User: A tyrosine in a loop of the target, a KTSC domain-containing protein, lies against all three CDRs of this nanobody. How do replacements around the site affect the design?
Target sequence: MSTQLIKIFKNGSTNFVDLPAELDKNREVTKIYDYDGNELKINFLRDEVFYKGIWCQFQKKQGD
Starting nanobody: QVQLQESGGGLVQPGGSLRLSCAASGSTLTGHVVGWYRQVPGKERELVATIFVNGKTLFADSARGRFTISRGNAKNTVYLQMNNLKPEDTAVYYCWSIDRPTGGPATWGQGTQVTVSS

Computed backbone of the complex, before any changes:
């Protein structure tokens, strides 16, 4: 298990916030946390996380 | 806005310990999520430790059991205690913070070099 900051995007926005996440050995997101360390709901089919009352797209950070 | 300054890096022998400090100015770290990542040239950044607003912690497997993270809120500082250091811990260590009320991209410090070598 590794950890990473991931980007969380509101639908239709290029602005993002960072949230801490856990990744498995295949580098797939398994958990995303809010700022209090609570685990957030994930829709793995759509790569969405339920954050502040709405579903947001999440994206792993890549090199450059 | 918050400005972060790392300190405490240096050269240490394998098996040794270092304590890194992340001192903040311009804003309090109370109410921020704070953590540490490290950068080895040619590799992706590795997020090694996170401390959440309520004091809960999260560690990468590479750090679990050897590193601890804590707040010194009276000194507006977050600490990374690194024990049983190994050559693979050699990296530039950056602290970062995220302000809970605003969110947004993390703010990063300037980095401190840790070198584990004989």
């Amino acid at each position: 298990m590794s950890t990473q900051l991931i980007k969380i995007f509101k639908n239709g926005s290029t602005n993002f916030v960072d949230l801490p996440a856990e990744l498995d050995k295949n580098r797939e997101v398994t958990k995303i946390y809010d700022y209090d360390g609570n685990e957030l709901k994930i829709n793995f089919l759509r790569d969405e996380v339920f954050y502040k009352g709405i579903w947001c797209q999440f994206q792993k950070k890549q090199g450059d | 806005q918050v400005q972060l300054q790392e300190s405490g890096g240096g050269l240490v022998q394998p098996g040794g310990s270092l304590r890194l400090s992340c001192a903040a100015s311009g804003s309090t770290l109370t109410g921020h999520v704070v953590g540490w990542y490290r950068q080895v040239p040619g590799k992706e950044r590795e997020l090694v430790a996170t401390i959440f607003v309520n004091g809960k912690t999260l560690f990468a497997d590479s750090a679990r059991g050897r590193f601890t993270i804590s707040r010194g809120n009276a000194k507006n500082t977050v600490y990374l205690q690194m024990n049983n250091l190994k050559p693979e811990d050699t990296a530039v260590y950056y602290c970062w913070s995220i302000d809970r009320p605003t969110g947004g991209p993390a703010t990063w410090g300037q980095g401190t070099q840790v070198t584990v070598s004989s």

Advisor: That residue is the target's Tyr35. All structures and binding outcomes here are computed, not measured. Numbering runs sequentially along each chain, with no antibody scheme. Replacements are always in the nanobody, and each mutant is compared with the working design, the best so far.

User: What happens with Leu58 to Tyr in CDR2 and Ile98 to Ser in CDR3?

Advisor: The modelled interface deteriorates. Tyr58 gains a hydrogen bond to target Glu22 but leaves Tyr33. Ser98 hydrogen-bonds to target Tyr35 but no longer reaches Leu5 or Asp18. The new bonds apparently fail to repay the lost packing and the framework's lost bonds to target Met1 and Thr3.

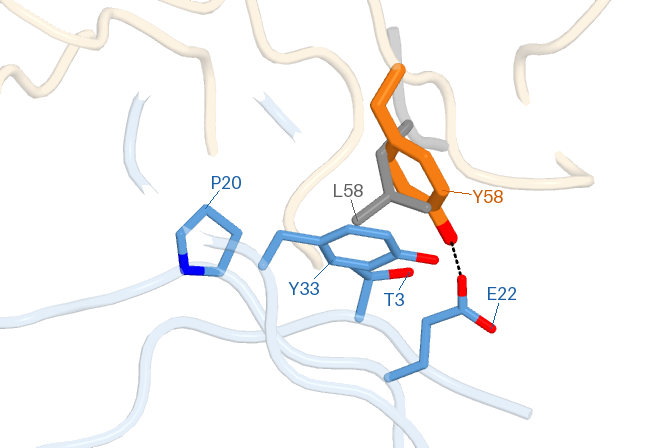
Leu58 to Tyr near target Thr3, Glu22 and Tyr33, with the old side chain gray, the new one orange and target residues blue. Each close-up shows one of several predicted models, with close polar atoms joined by dashes; only those that persist from model to model count as bonds in the text.

User: And Phe52 to Tyr in CDR2, with Asp99 to Gly in CDR3?

Advisor: Predicted affinity falls. Tyr52 covers the same target residues, Pro20, Tyr33 and Tyr35 to Gly37, and position 99 still only grazes Tyr35. Framework Leu47 loses its backbone bond to target Thr3, but the local contacts offer no explanation.

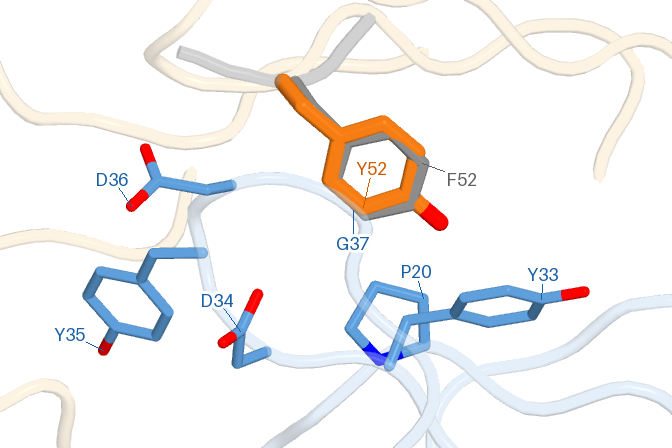
Phe52 to Tyr beside target Pro20 and Tyr33 to Gly37.

User: What about Val33 to Gln in CDR1, plus Ile98 to Phe and Pro101 to Gln in CDR3?

Advisor: This is predicted to be strongly deleterious, and no reliable binding mode emerges. Val33 and Ile98 both rest against target Tyr35, so larger side chains may crowd it. Pro101 has no lasting contact to lose.

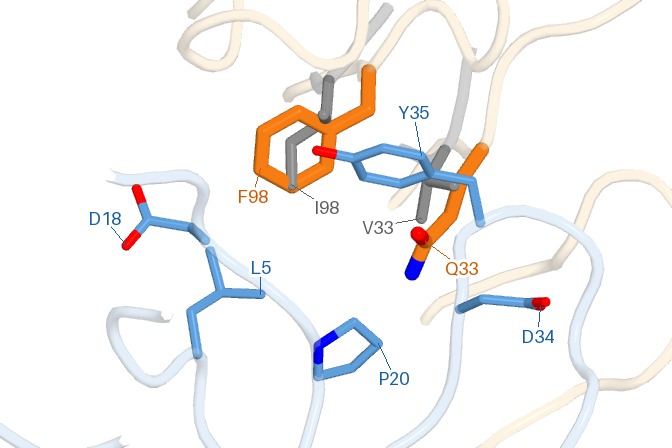
Ile98 to Phe and Val33 to Gln around target Leu5, Asp18 and Tyr35.

User: How do Thr50 to Arg and Leu58 to Phe in CDR2 fare with Gly103 to Arg in CDR3?

Advisor: Predicted affinity falls sharply, leaving the placement uncertain. Thr50 only skims target Pro20, and Gly103 skims Val17 and Tyr35, but light contact need not mean room for arginine. Leu58's fit against target Thr3, Glu22 and Tyr33 may also suffer.

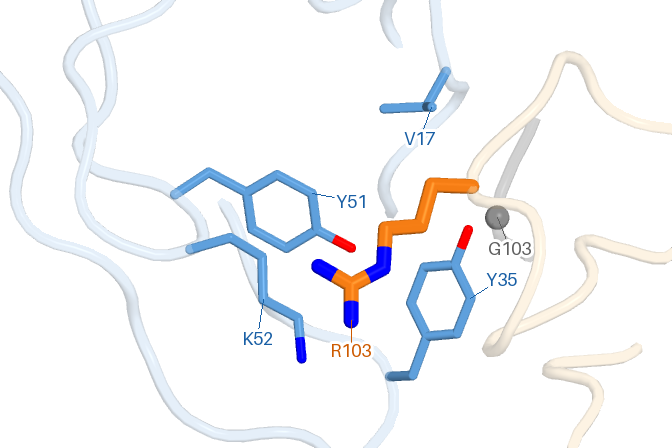
Gly103 to Arg near target Val17, Tyr35, Tyr51 and Lys52.

User: What of Ile98 to Ala with Ala106 to Ile, both in CDR3?

Advisor: The modelled interface improves, and this becomes the working design. Ala98 keeps only target Tyr35, while Ile106 takes over the packing on Leu5 and Asp18, giving up a backbone bond to Asp18. Framework Tyr37 and Arg45 gain hydrogen bonds to target Leu5 and Gln4, respectively. Moving the hydrophobic bulk may seat the nanobody better along that strand.

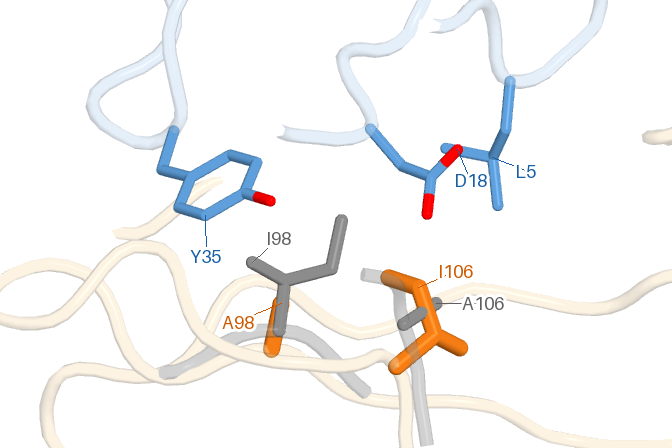
Ala106 to Ile and Ile98 to Ala beside target Leu5, Asp18 and Tyr35.

User: Suppose Phe52 to Thr and Val53 to Asn in CDR2 join Asp99 to Ile?

Advisor: The modelled interface deteriorates badly, with no dependable pose. Phe52 spreads across target Pro20 and Tyr33 to Gly37, and Val53 leans on Tyr35. Small polar replacements probably cannot supply that surface. Asp99 contributes little contact.

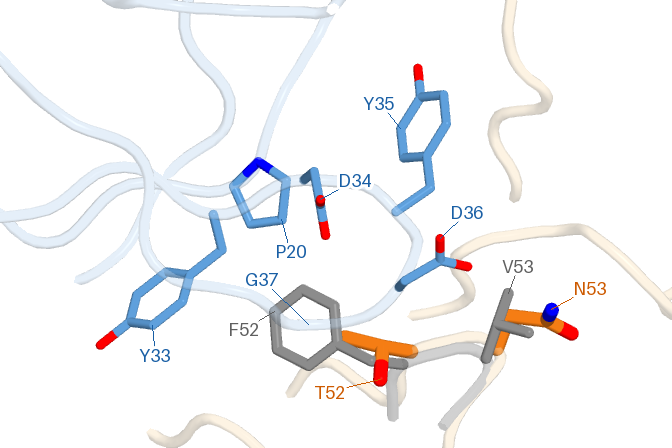
Phe52 to Thr and Val53 to Asn against target Pro20 and Tyr33 to Gly37.

User: And Lys56 to Arg in CDR2, with Pro101 to Tyr?

Advisor: The pair is predicted to be beneficial and joins the working design. Lys56 only brushes target Tyr33, whereas Arg56 lies against it, as suits a flat guanidinium group beside an aromatic ring. Tyr101 adds a backbone hydrogen bond to target Lys52, which Pro101 merely grazes. Either could explain the gain.

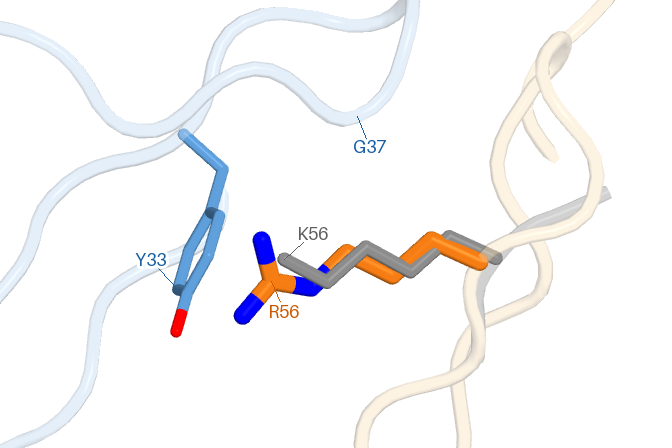
Lys56 to Arg near target Tyr33 and Gly37.

User: What does Leu58 to Tyr do alongside Gly103 to Phe?

Advisor: Predicted affinity falls steeply. Phe103 reaches a broad target patch including Lys10, Phe16, Val17 and Tyr51, and Tyr58 again trades Tyr33 for a bond to Glu22. But CDR2 loosens: Asn54 loses its backbone pairing with target Asp36, and Arg56 leaves Tyr33. The added bulk may pull the nanobody off that loop.

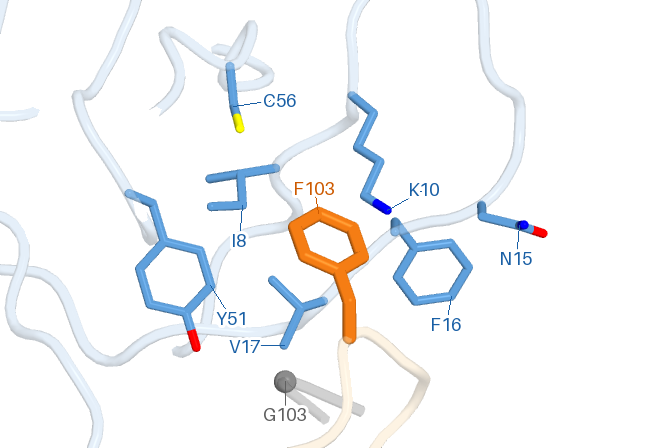
Gly103 to Phe near target Lys10, Phe16, Val17 and Tyr51, with the old binder laid onto the new pose.

User: How about Val53 to Ile with Tyr101 to Asp?

Advisor: This is predicted to be neutral, so the working design stays. Ile53 retains the backbone pairing with target Tyr35 and adds packing there, while Asp101 drops the bond to Lys52. The effects may cancel, or both may be small.

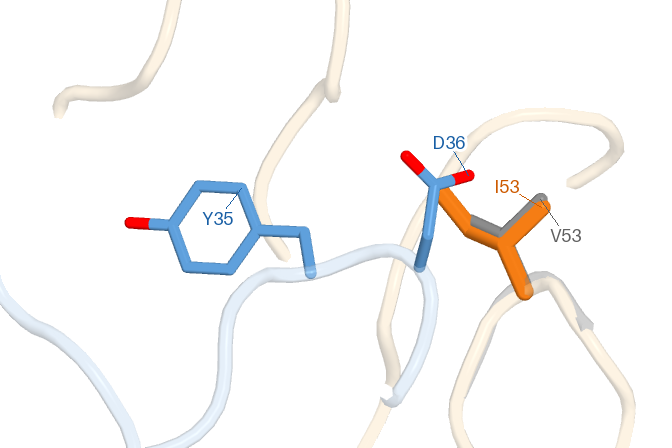
Val53 to Ile beside target Tyr35 and Asp36.

User: And Phe52 to Gln, Tyr101 to Arg and Gly103 to Pro?

Advisor: The modelled interface deteriorates severely, and the complex cannot be placed with confidence. Glutamine removes the ring covering the target's Tyr35 loop, proline restricts the CDR3 backbone, and Arg101 brings positive charge near target Lys52. Any of these could contribute.

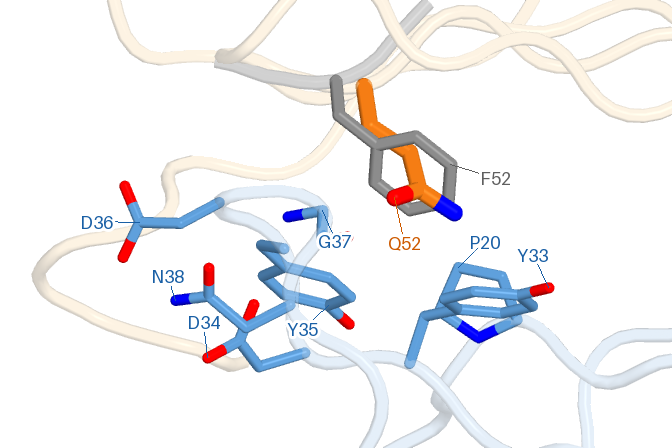
Phe52 to Gln beside target Pro20 and Tyr33 to Asn38.

User: What comes of Val33 to Ile with Ala98 to Leu?

Advisor: Predicted affinity falls. Ile33 adds target Pro20 to its Tyr35 contact, while Leu98 reaches Leu5 and Asp18 but leaves Tyr35. Hydrogen bonds from the framework to target Gln4 and from Asn54 to the Asp36 backbone pairing are lost, suggesting that these shapes shift the fit.

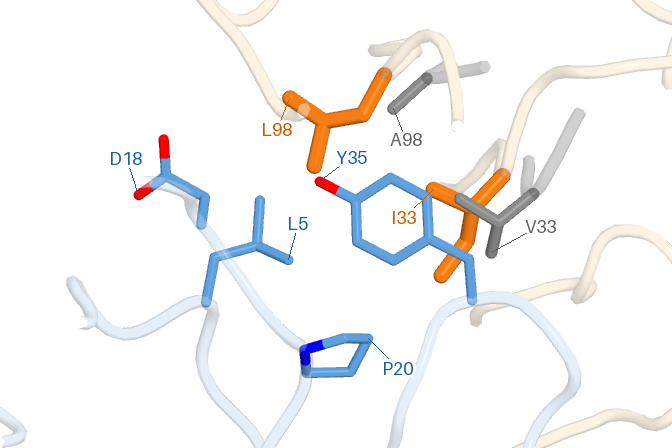
Ala98 to Leu and Val33 to Ile among target Leu5, Asp18, Pro20 and Tyr35.

User: And Trp96 to Phe with Gly103 to Met, both in CDR3?

Advisor: The mutant is predicted to be deleterious. Phe96 still meets target Leu5, but framework Tyr37 loses its hydrogen bonds to Gln4 and Leu5. Met103 only grazes target Phe16, in place of glycine's light contacts around Tyr35. Tryptophan's larger ring may help position the framework.

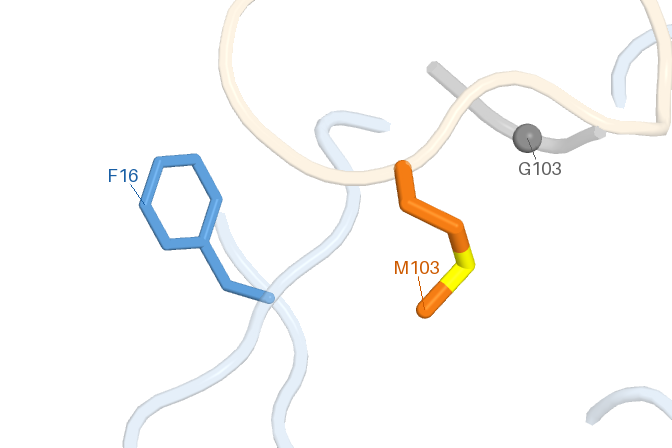
Gly103 to Met near target Phe16, with the old binder laid onto the new pose.

User: What about Trp96 to Tyr with Ile106 to Leu?

Advisor: The modelled interface deteriorates greatly. Tyr96 stays on target Leu5, but Leu106 leaves it and keeps only Asp18. Framework Tyr37 and Arg45 lose their bonds to target Gln4. Ring size and side-chain branching may both matter around Leu5.

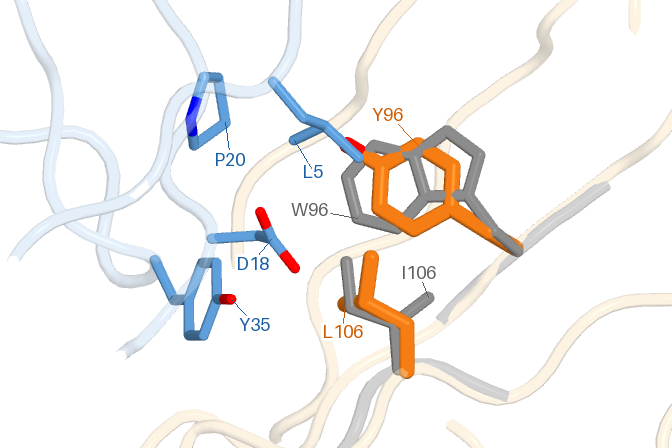
Ile106 to Leu and Trp96 to Tyr near target Leu5 and Asp18.

User: How do Ala98 to Ile, Asp99 to Tyr and Tyr101 to His fare?

Advisor: Predicted affinity rises, and all three enter the working design. Where alanine meets only target Tyr35, Ile98 spans Leu5, Asp18 and Tyr35, now alongside Ile106. Val53 and Arg100 also settle onto target Tyr35. Tyr99 has no persistent contact and His101 loses the bond to target Lys52, so Ile98 is the likeliest contributor, though it is not isolated.

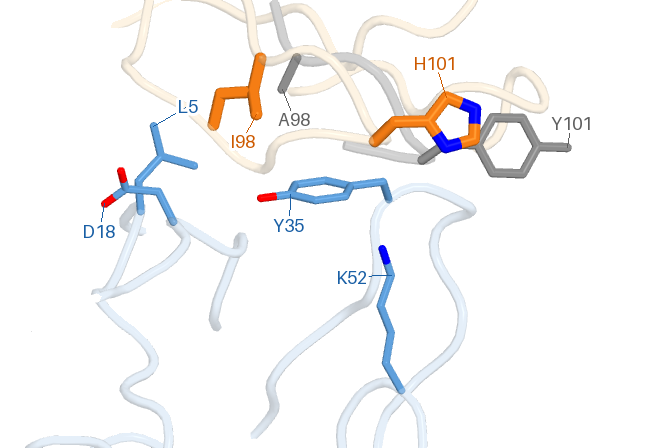
Ala98 to Ile and Tyr101 to His with target Leu5, Asp18, Tyr35 and Lys52.

User: And Val33 to Glu with Phe52 to Ile?

Advisor: These are predicted to be highly deleterious, yielding no trustworthy pose. Glutamate puts a charge where valine touches target Tyr35, near acidic Asp34 and Asp36. Isoleucine remains hydrophobic but lacks phenylalanine's broad face for that loop.

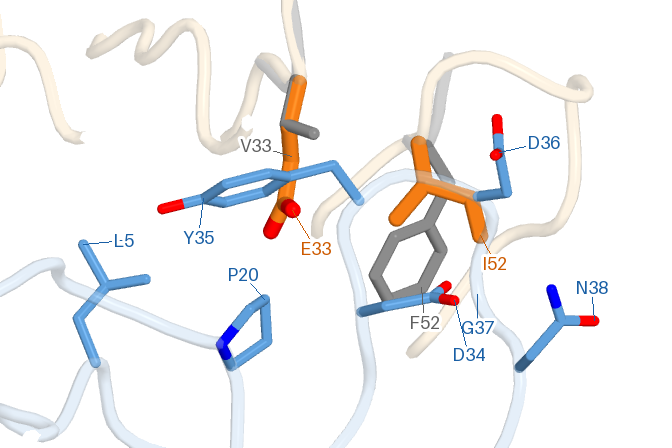
Phe52 to Ile and Val33 to Glu near target Pro20 and Tyr35, with the mutant laid onto the earlier design's pose.

User: What about Thr50 to Val with Phe52 to Asn?

Advisor: Predicted affinity falls a long way, and the binding mode is unresolved. Valine is close in size to Thr50, which hardly meets target Pro20. Losing Phe52's extensive packing to a short polar side chain seems the likelier cause.

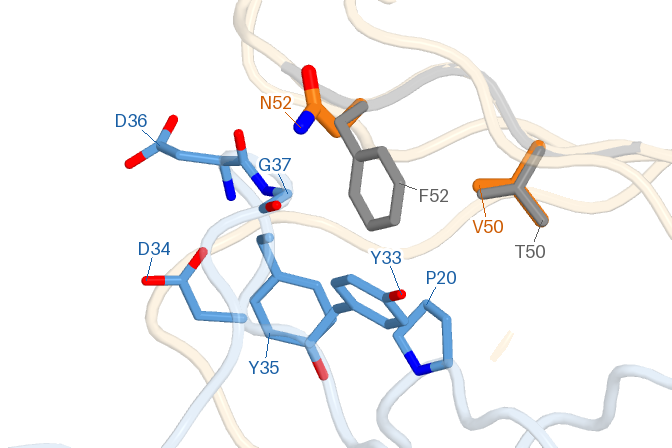
Phe52 to Asn and Thr50 to Val near target Pro20 and Tyr33 to Gly37, with the mutant laid onto the earlier design's pose.

User: And Phe52 to Leu with Trp96 to Asn?

Advisor: The modelled interface deteriorates markedly. Leu52 keeps target Pro20, Tyr33 and Gly37 but misses Asp34, Tyr35 and Asp36. Asn96 comes away from target Leu5, and framework Tyr37 loses its hold on Gln4 and Leu5. Shrinking both aromatics appears to weaken both patches.

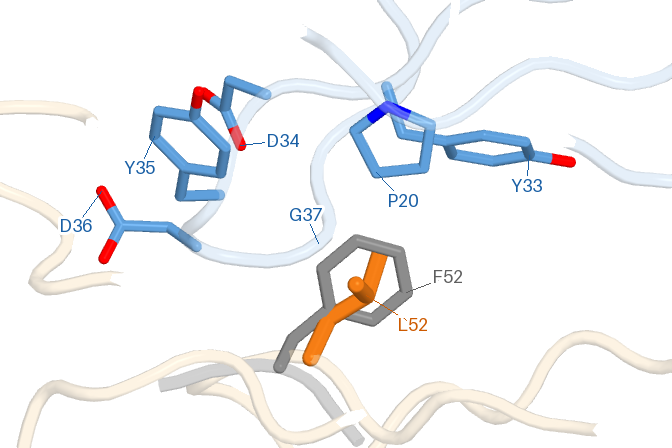
Phe52 to Leu against target Pro20 and Tyr33 to Gly37.

User: What happens with Phe52 to Tyr, Leu58 to Pro and Ile98 to Arg?

Advisor: The combination is predicted to be severely deleterious, with no convincing placement. Proline may distort the strand facing target Thr3, Glu22 and Tyr33, and arginine brings charge into Ile98's spot between Leu5 and Tyr35. The effect of Tyr52's added hydroxyl cannot be separated from these.

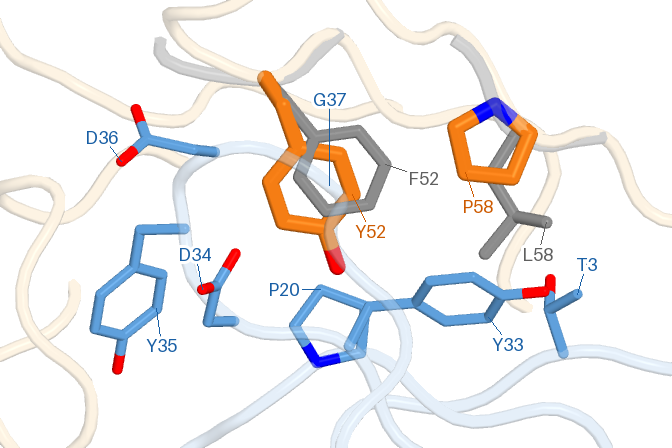
Phe52 to Tyr and Leu58 to Pro near target Thr3, Pro20 and Tyr33 to Gly37, with the mutant laid onto the earlier design's pose.

User: Which design is best overall?

Advisor: It carries Lys56 to Arg, Asp99 to Tyr, Pro101 to His and Ala106 to Ile, with isoleucine restored at 98. Its predicted affinity is far above the start's, and its interface is modelled with confidence.
Final nanobody: QVQLQESGGGLVQPGGSLRLSCAASGSTLTGHVVGWYRQVPGKERELVATIFVNGRTLFADSARGRFTISRGNAKNTVYLQMNNLKPEDTAVYYCWSIYRHTGGPITWGQGTQVTVSS

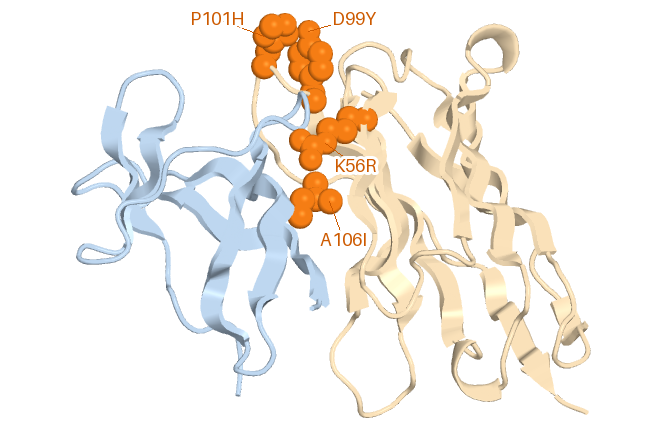
The whole final complex, with the target pale blue, the binder pale orange and side chains that differ from the start as orange spheres.

User: So what does this target want from a binder?

Advisor: The predictions favor close packing around target Tyr35 and Leu5, although replacements come in groups, so each preference is an inference. The Tyr35 loop suits a broad phenylalanine ring at nanobody position 52, compact hydrophobic side chains at 33 and 53, and Arg100 paired with target Asp36. Target Leu5 and Asp18 suit isoleucines at 98 and 106, with Trp96 also covering Leu5. Leu58 fits beside target Tyr33, and arginine is favored at 56.

Backbone pairing matters too, from Val53 to target Tyr35, Gly103 to Asp18 and Asp61 to Met1. The framework also supplies hydrogen bonds to target Thr3, Gln4 and Leu5, and Glu44's salt bridge to Arg27. Positions 99 and 101 appear more permissive.

The predictions argue against replacing Phe52, Leu58, Trp96 or Gly103, and against polar or charged side chains at 33 and 98. They also disfavor new contacts that come at the expense of the existing hold on the target's first strand or its Tyr35 loop.